# Design review of a nanobody against a Ruminococcus Asp23/Gls24 protein

The target is an Asp23/Gls24 family envelope stress response protein from an unclassified Ruminococcus.

Target sequence: MNKIDNNTESCLYMSDEVITKTVSRAACSVSGVAAIAKAPADPIKLLAGKTNCGKIKIKLNGDVLFVSIAIVLKEGASAVETAERVQSTIKSAVQNTLGMAVARVDVKIVDIEV

Starting nanobody (VHH, 120 residues): DVQLVESGGGLVQPGGSLRLSCAASGDLGIMLSMGWYRQAPGKQRELVATILSSGTPAYADSVKGRFTISRDNAKNTVYLQMNSLRPEDTAVYYCNALIRLGPYIEYPYWGQGTLVTVSS

Structure prediction before any mutation:
């Protein structure tokens, strides 16, 4: 357990909070995004009661990030167009601000705000 | 565009049973899951049961052992068999389908809802 804590401490200190804030700010800057979702987008995790996870997930594999984000759309926004803009804006923001490459951004729309 | 049509709601006594159906039609694309949510008066909508495209079901703890979700892939229809109904199961039940709209983009479609009332 103690040797595994080294990996956990690295995640807590180094990247998750800063990357998550950068991703969140980028997503919220996109026209058509009403909010970052408060609940997990994955129905299995939602049923398991994991309420404090699943809004923004970051996986680091080597020097490359995999990002997953759950959003609420504004009423009237095009789902595909808005989601594609979220994908590109997050990739640009993470690369420009943090110098990290993003292989993929998964966008999960969970609701539409009226 | 996707349409979801629920049916099977109604009034039933405690301990009774109902079977909900939801038929999906339109431009279905790649369906990731279908499921049932419910919303009681004054409460937030909650997930009740879901079935993944693999056929794997999952249930909220409050309904495990009483409710069964199943799917007819040929008809793109899901069913929710609700047994041993209780007054706290009273809600509008909404069908949900989670669809892949594009590369790494997921979007939920909802039905109009069907009212289930469990009352003596």
């Amino acid at each position: 357990m103690n040797k595994i804590d080294n990996n956990t401490e690295s995640c807590l200190y180094m990247s998750d909070e800063v990357i998550t804030k950068t991703v969140s700010r980028a997503a919220c800057s996109v026209s058509g995004v009403a909010a970052i979702a408060k609940a997990p987008a994955d129905p299995i995790k939602l049923l398991a009661g994991k309420t404090n996870c699943g809004k923004i997930k970051i996986k680091l594999n080597g020097d490359v990030l995999f990002v997953s984000i759950a959003i609420v759309l504004k009423e009237g926004a095009s789902a595909v167009e808005t989601a594609e803009r979220v994908q590109s804006t997050i990739k640009s923001a993470v690369q420009n601000t943090l110098g990290m490459a993003v292989a993929r951004v998964d966008v999960k729309i969970v609701d539409i705000e009226v | 565009d996707v349409q979801l049509v629920e049916s099977g709601g109604g009034l039933v006594q405690p301990g009774g049973s109902l079977r909900l159906s939801c038929a999906a039609s339109g431009d279905l694309g790649i369906m990731l899951s279908m499921g049932w949510y419910r919303q009681a008066p004054g409460k937030q909508r909650e997930l009740v049961a879901t079935i993944l495209s693999s056929g794997t079901p999952a249930y909220a703890d409050s309904v495990k052992g009483r409710f069964t979700i199943s799917r007819d892939n040929a008809k793109n229809t899901v069913y929710l068999q609700m047994n041993s109904l209780r007054p706290e199961d009273t809600a509008v039940y909404y069908c949900n389908a989670l669809i892949r709209l594009g590369p790494y983009i997921e979007y939920p479609y909802w039905g109009q809802g069907t009212l289930v009332t469990v009352s003596s």

The site centres on a target strand, R104 to I109, and the loop that follows it to I112. It also takes in a target helix face from A79 to Q87 and a loop and helix segment from K38 to L47. In the starting design, CDR3 pairs with the strand through backbone hydrogen bonds, while the framework and CDR2 meet the patch around target P43.

Every structure and binding outcome here is computed, and none is measured. Numbering is sequential along each chain and follows no antibody scheme. Residues belong to the binder unless marked as the target's. Each mutant is made from and compared with the baseline, the best design so far.

1. A58P, Y59D and Y107L change CDR2 and CDR3 together. A58 and Y59 only graze target L47, while Y107 rests against target A79, I109 and I112. The combination is a large predicted loss for binding. The mutant cannot be placed reliably on the target, so there are no new contacts to read. Proline and a new charge may disturb CDR2, or leucine may fit poorly, but the effects cannot be separated.

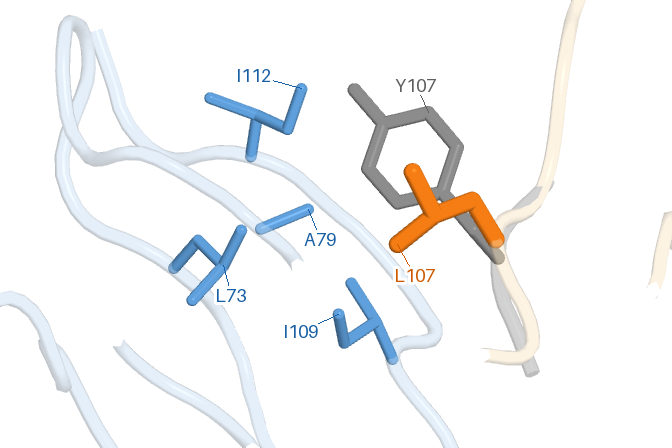
Y107L overlaid on the baseline pose near target A79, I109 and I112, with the old side chain in gray, the new one in orange and target residues in blue. Throughout, dashed lines are the polar contacts of just the one model drawn; some don't hold up in repeat predictions, and the text doesn't count them.

2. G102R and Y104H both lie in CDR3. G102 has no lasting contact, while Y104 lies against target R104 and D106 and pairs its backbone with target V107. The predicted verdict on this mutant is inconsequential, and the baseline stays. H104 keeps the tyrosine's contacts and adds a hydrogen bond to target D106, R102 reaches target V80, and L52 meets target I44. The backbone of P103 loses its hydrogen bond to target Q87, which may offset these additions.

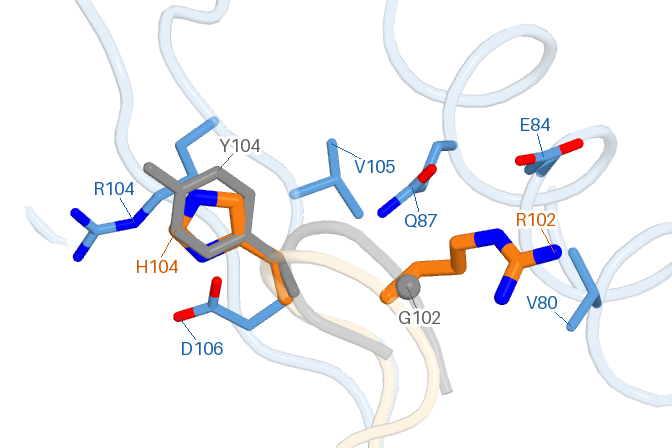
Y104H and G102R with target V80, Q87, R104 and D106.

3. Y104D and Y107E put acids in place of the rings that cover target R104 and D106 and target A79, I109 and I112, respectively. This mutant loses much of its predicted affinity and has no dependable bound model. A likely reason is that D104 would face the like charge of target D106, while E107 would bring a charge onto a nonpolar surface.

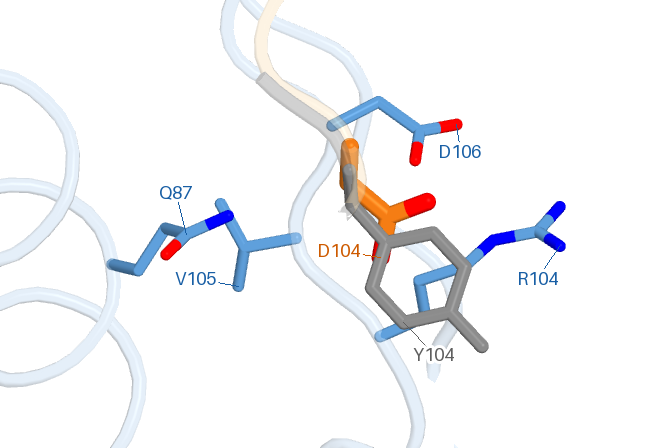
Y104D with target Q87, R104, V105 and D106.

4. I105F and E106F introduce neighbouring aromatic rings. I105 touches target A83, and E106 leans on target K108 while its backbone pairs with target V107 and I109. Modelled binding is severely impaired, and no trustworthy pose emerges. The rings may crowd the strand pairing, though either mutation could be responsible.

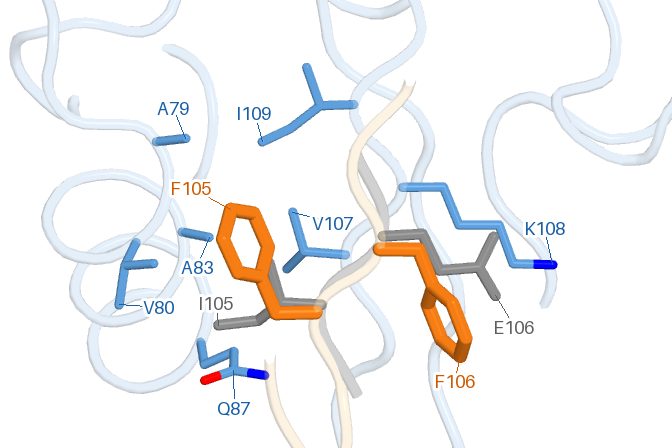
I105F and E106F overlaid on the baseline pose near target A83, V107, K108 and I109.

5. L52V, Y104V and Y107E alter a CDR2 leucine with no stable contact, the tyrosine on target R104 and D106, and the tyrosine on target A79, I109 and I112. As a result, a great deal of predicted affinity is lost, and the bound arrangement is uncertain. Y107E is shared with mutant 3, which suggests that this nonpolar patch disfavours an acid, although neither mutant isolates it.

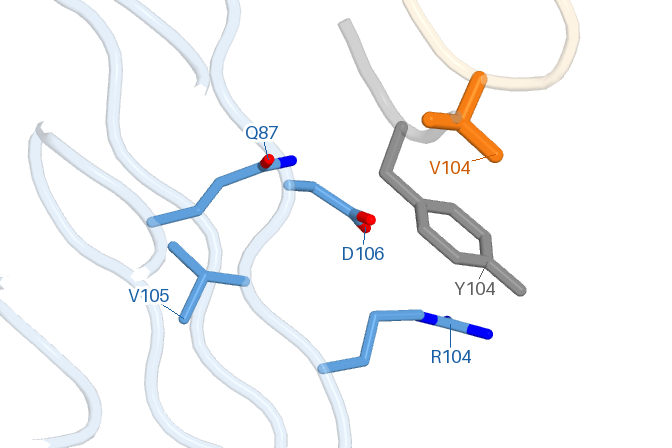
Y104V overlaid on the baseline pose near target Q87, R104 and D106.

6. A58Y, Y104H and Y107I enlarge the alanine that brushes target L47 and replace the same tyrosines, beside target D106 and I109. When they enter the baseline, predicted binding declines sharply, with no reliable pose to inspect. Since mutant 2 tolerates Y104H, suspicion falls on A58Y, Y107I or the combination.

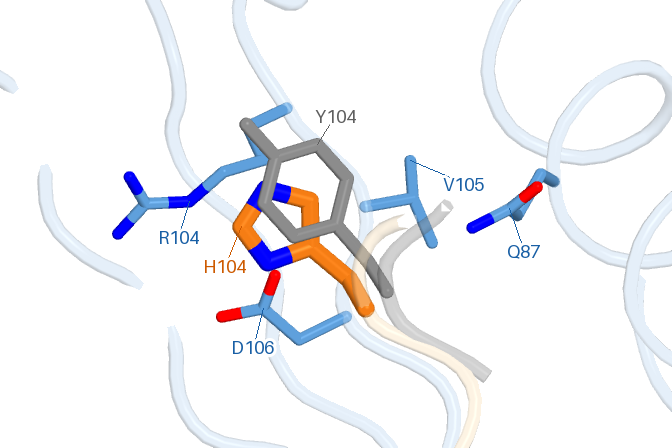
Y104H with target Q87, R104, V105 and D106.

7. L98I and G102R change CDR3 residues that have no consistent contact with the target. The pair is a predicted gain for binding, and both are carried into the new baseline. I98 now sits against target P43 and R102 against target V80. As in mutant 2, L52 reaches target I44 and P103 gives up its bond to target Q87. What differs here is the contact at 98, where isoleucine's branch close to the backbone may suit the proline ring, but L98I is not tested alone.

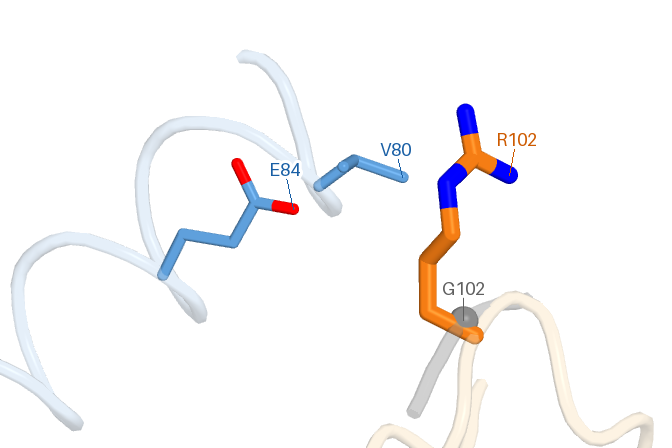
G102R with target V80 and E84.

8. Y104H and P108Y sit at opposite ends of the paired stretch. Y104 covers target R104 and D106, and P108 touches target I109 and V110. The computed verdict is beneficial, and both mutations join the baseline. H104 again hydrogen-bonds to target D106. Y108 lies against target P40, K108 and V110 and forms a backbone hydrogen bond with target I109. Framework Y37 now meets target P40 and bonds to the backbone of target A41, and A58 settles on target L47. Binder L47 leaves target L47, and E106 leaves target K108. Proline has no backbone NH, so replacing it plausibly extends the strand pairing while the new ring bridges to target P40. The histidine may contribute too.

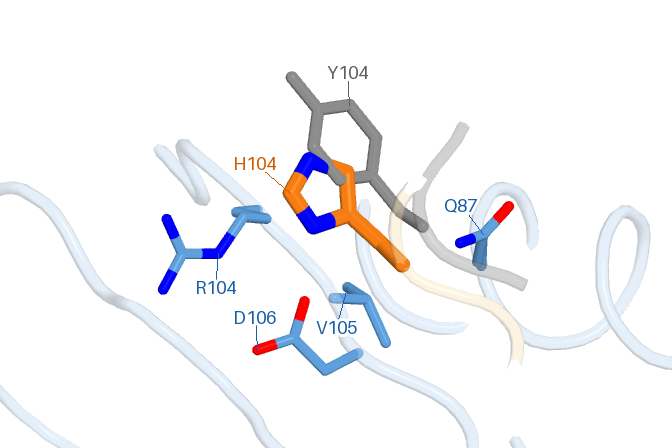
Y104H beside target R104 and D106, with target Q87 and V105 also drawn.

9. T50M and Y108I replace the threonine on target P43 and the tyrosine spanning target P40, K108 and V110. The mutant loses predicted affinity by a wide margin. M50 still touches target P43, and I108 keeps the backbone bond and the contacts with target P40 and V110. However, E106 takes over the contact with target K108, and framework W110 loses its hydrogen bond to the backbone of target V110. Hydrophobicity alone may be insufficient at 108, though T50M could share the blame.

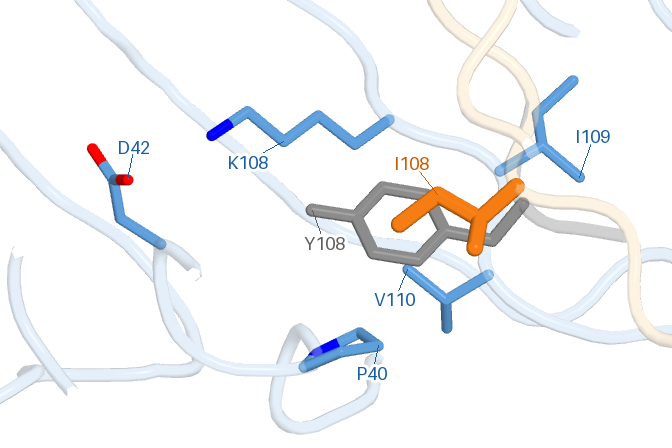
Y108I with target P40, K108, I109 and V110.

10. P103V and Y108K change a proline that skims target Q87 and the tyrosine on target P40, K108 and V110. Predicted binding is heavily impaired. V103 remains marginal, while K108 holds only target V110 and the backbone bond to target I109. Y37 lets go of target P40 and A41, and A58 of target L47, although binder L47 and E106 regain their earlier contacts. Lysine probably cannot supply the ring's broad surface, and it brings a like charge near target K108.

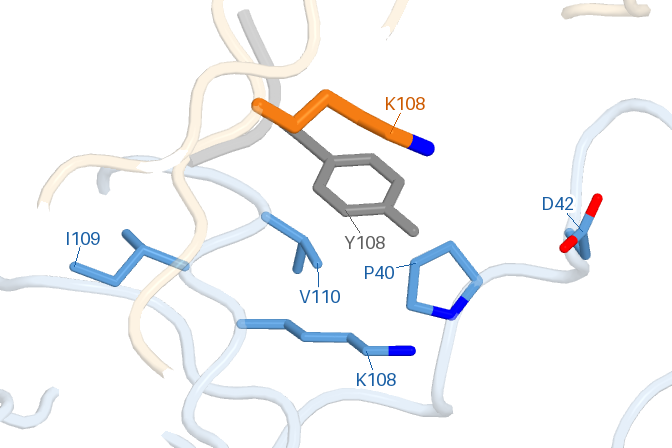
Y108K with target P40, D42, K108 and V110.

11. P57W and I98Y put large aromatics where P57 grazes target L47 and I98 rests on target P43. Predicted affinity is neither gained nor lost, so the baseline is unchanged. W57 stays peripheral, and Y98 trades target P43 for a faint touch on target K108. The contact between residue 98 and target P43 thus appears dispensable in this setting.

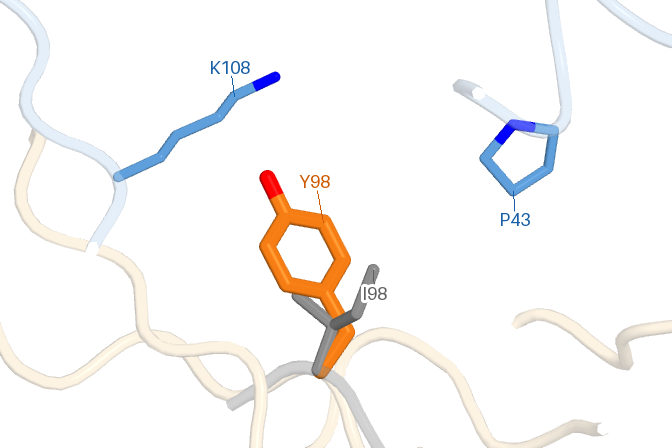
I98Y with target P43 and K108.

12. T56P, A58H and Y107M alter the CDR2 residues lying on target L47 and the tyrosine on target A79, I109 and I112. With these in the baseline, modelled binding holds steady, and they are not kept. H58 maintains contact with target L47, P56 does not, and Y37 slips off target P40. M107 covers target I109 and I112 without reaching target A79, which suggests that a flexible nonpolar chain can stand in for this ring.

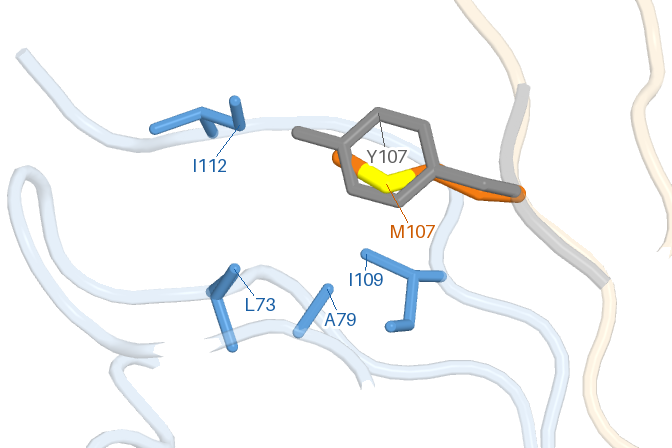
Y107M with target L73, A79, I109 and I112.

13. E106Y and Y108N move a tyrosine along the paired stretch. E106 bonds through its backbone to target V107 and I109 and lies near the like charge of target D42, while Y108 spans target P40, K108 and V110. The pair is a major loss for predicted binding and yields no credible pose. Any relief of charge repulsion is presumably outweighed by bulk at 106, the missing ring at 108, or both.

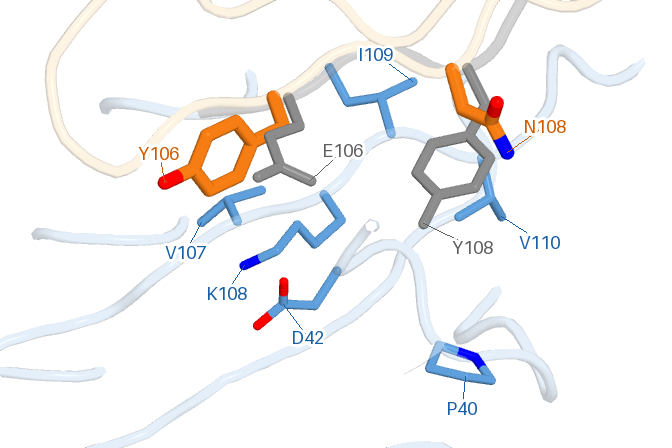
E106Y and Y108N with target P40, D42, V107, K108 and V110.

14. I105L and Y107I replace the isoleucine on target A83 and Q87 and the tyrosine on target A79, I109 and I112. The computed effect is inconsequential, and neither is retained. L105 nestles among target V80, A83, V107 and I109, I107 touches only target I109, and the H104 backbone bonds to target Q87. Broader packing at 105 may compensate for the shorter reach at 107.

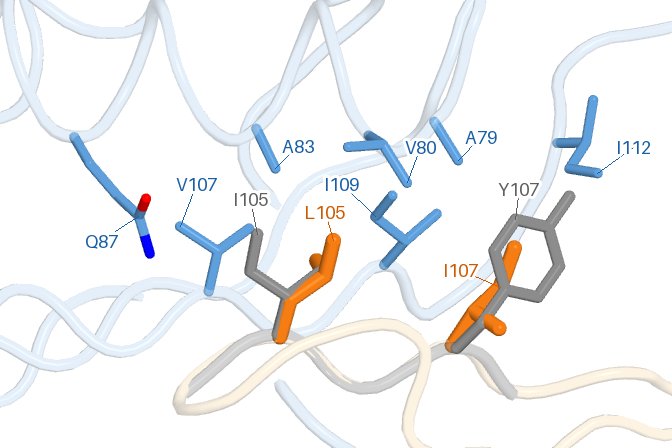
I105L and Y107I with target V80, A83, V107, I109 and I112.

15. E106D and Y108D shorten the acid near target D42 and put another in place of the ring on target P40, K108 and V110. The mutant is predicted to lose much of its affinity. The backbone pairing survives, D108 forms a salt bridge with target K108, and I98 also reaches that lysine. Yet residue 108, Y37 and W110 all lose their packing on target P40, and W110 loses its bond to target V110. The salt bridge seems a poor exchange for this aromatic cluster, though E106D may also matter.

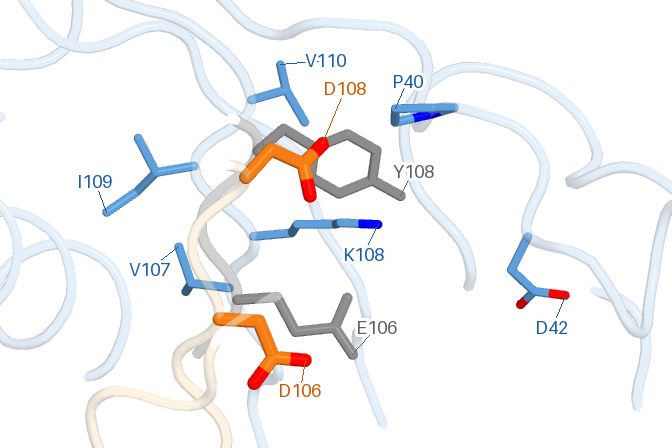
Y108D and E106D with target P40, D42, K108 and V110.

16. R102F and Y108H change the arginine on target V80 and the tyrosine on target P40, K108 and V110. Binding is expected to be greatly impaired. F102 still meets target V80, and H108 retains target P40, V110 and the backbone bond, but cedes target K108 to E106. Y37 comes off target P40, and W110 no longer bonds to target V110. The smaller, more polar ring may support its neighbours less well, although a cost from R102F cannot be excluded.

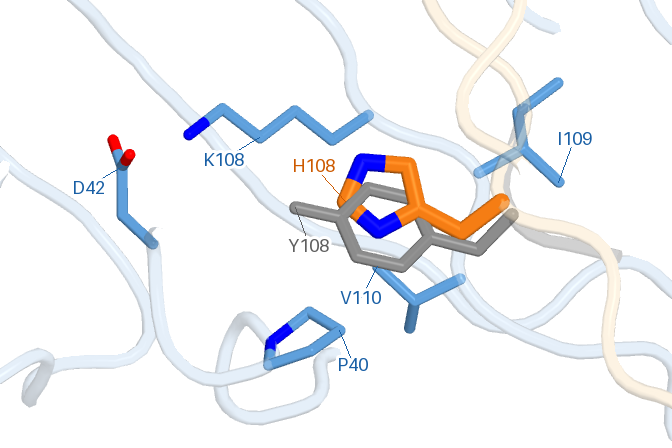
Y108H with target P40, K108, I109 and V110.

17. I30N, P57I and Y107M touch each CDR. I30 has no persistent contact, P57 skims target L47, and Y107 lies on target A79, I109 and I112. As a result of these mutations, predicted affinity is gained, and all three enter the baseline. N30 and I57 engage the target no more than their predecessors, M107 covers target I109 and I112, and Y108 loses contact with target K108. The contacts do not explain the gain, and no single mutation can be credited.

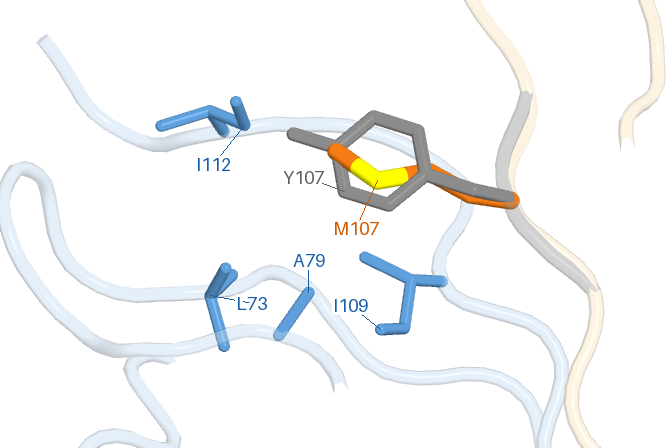
Y107M beside target L73, A79, I109 and I112.

18. H104R and M107Y replace the histidine that lies on target R104 and bonds to target D106, and the methionine on target I109 and I112. When they are introduced, predicted binding declines, so the baseline stands. Binder R104 keeps the packing and backbone pairing, but lacks the hydrogen bond to target D106 and sits close to the positive target R104. Y107 touches target A79 and I109, and Y108 regains target K108. Repulsion and the lost bond are plausible causes, though the reversion at 107 may contribute.

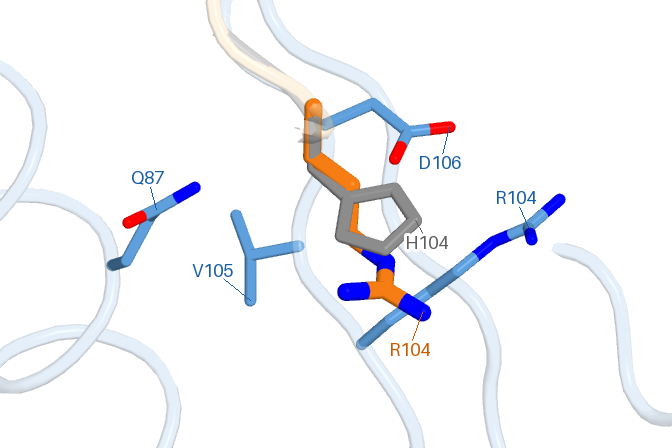
H104R with target Q87, R104, V105 and D106.

The best design overall is mutant 17, which carries I30N, P57I, L98I, G102R, Y104H, Y107M and P108Y. It is predicted to bind far better than the starting design, and its interface is modelled with confidence.

Final sequence: DVQLVESGGGLVQPGGSLRLSCAASGDLGNMLSMGWYRQAPGKQRELVATILSSGTIAYADSVKGRFTISRDNAKNTVYLQMNSLRPEDTAVYYCNAIIRLRPHIEMYYWGQGTLVTVSS

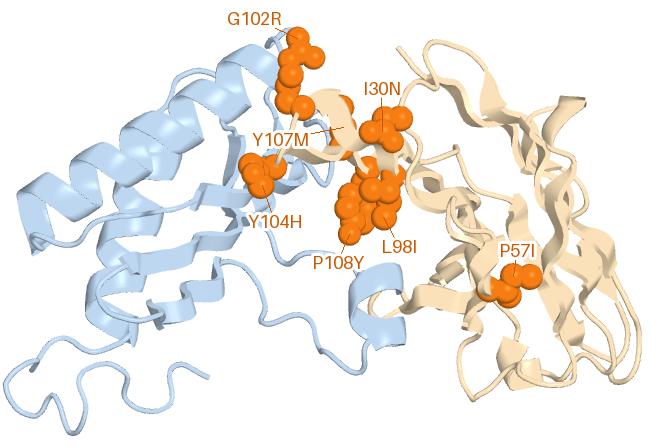
The whole final complex, with the target in pale blue, the binder in pale orange and the side chains that differ from the start as orange spheres.

For this target, the predictions favour a CDR3 whose backbone at 104, 106 and 108 pairs with target V107 and I109. Tyrosine is preferred at 108, where it joins Y37 and W110 around target P40 and V110. Every mutant replacing it with isoleucine, lysine, asparagine, aspartate or histidine fares far worse, although each carries another mutation. Histidine suits 104, apparently because it can bond to target D106 without setting a full positive charge beside target R104.

Around that core, the models favour nonpolar side chains: isoleucine or leucine at 105 against the target helix, and methionine at 107 on target I109 and I112, with tyrosine or isoleucine workable in some combinations. L101 and R102 cover target V80, while binder L47, T50, L52, T56, A58 and I98 cover target P43, I44 and L47. On the evidence of these combined mutations, the predictions argue against charged residues at 104, an acid at 107, aromatic bulk at 106, and giving up the tyrosine at 108.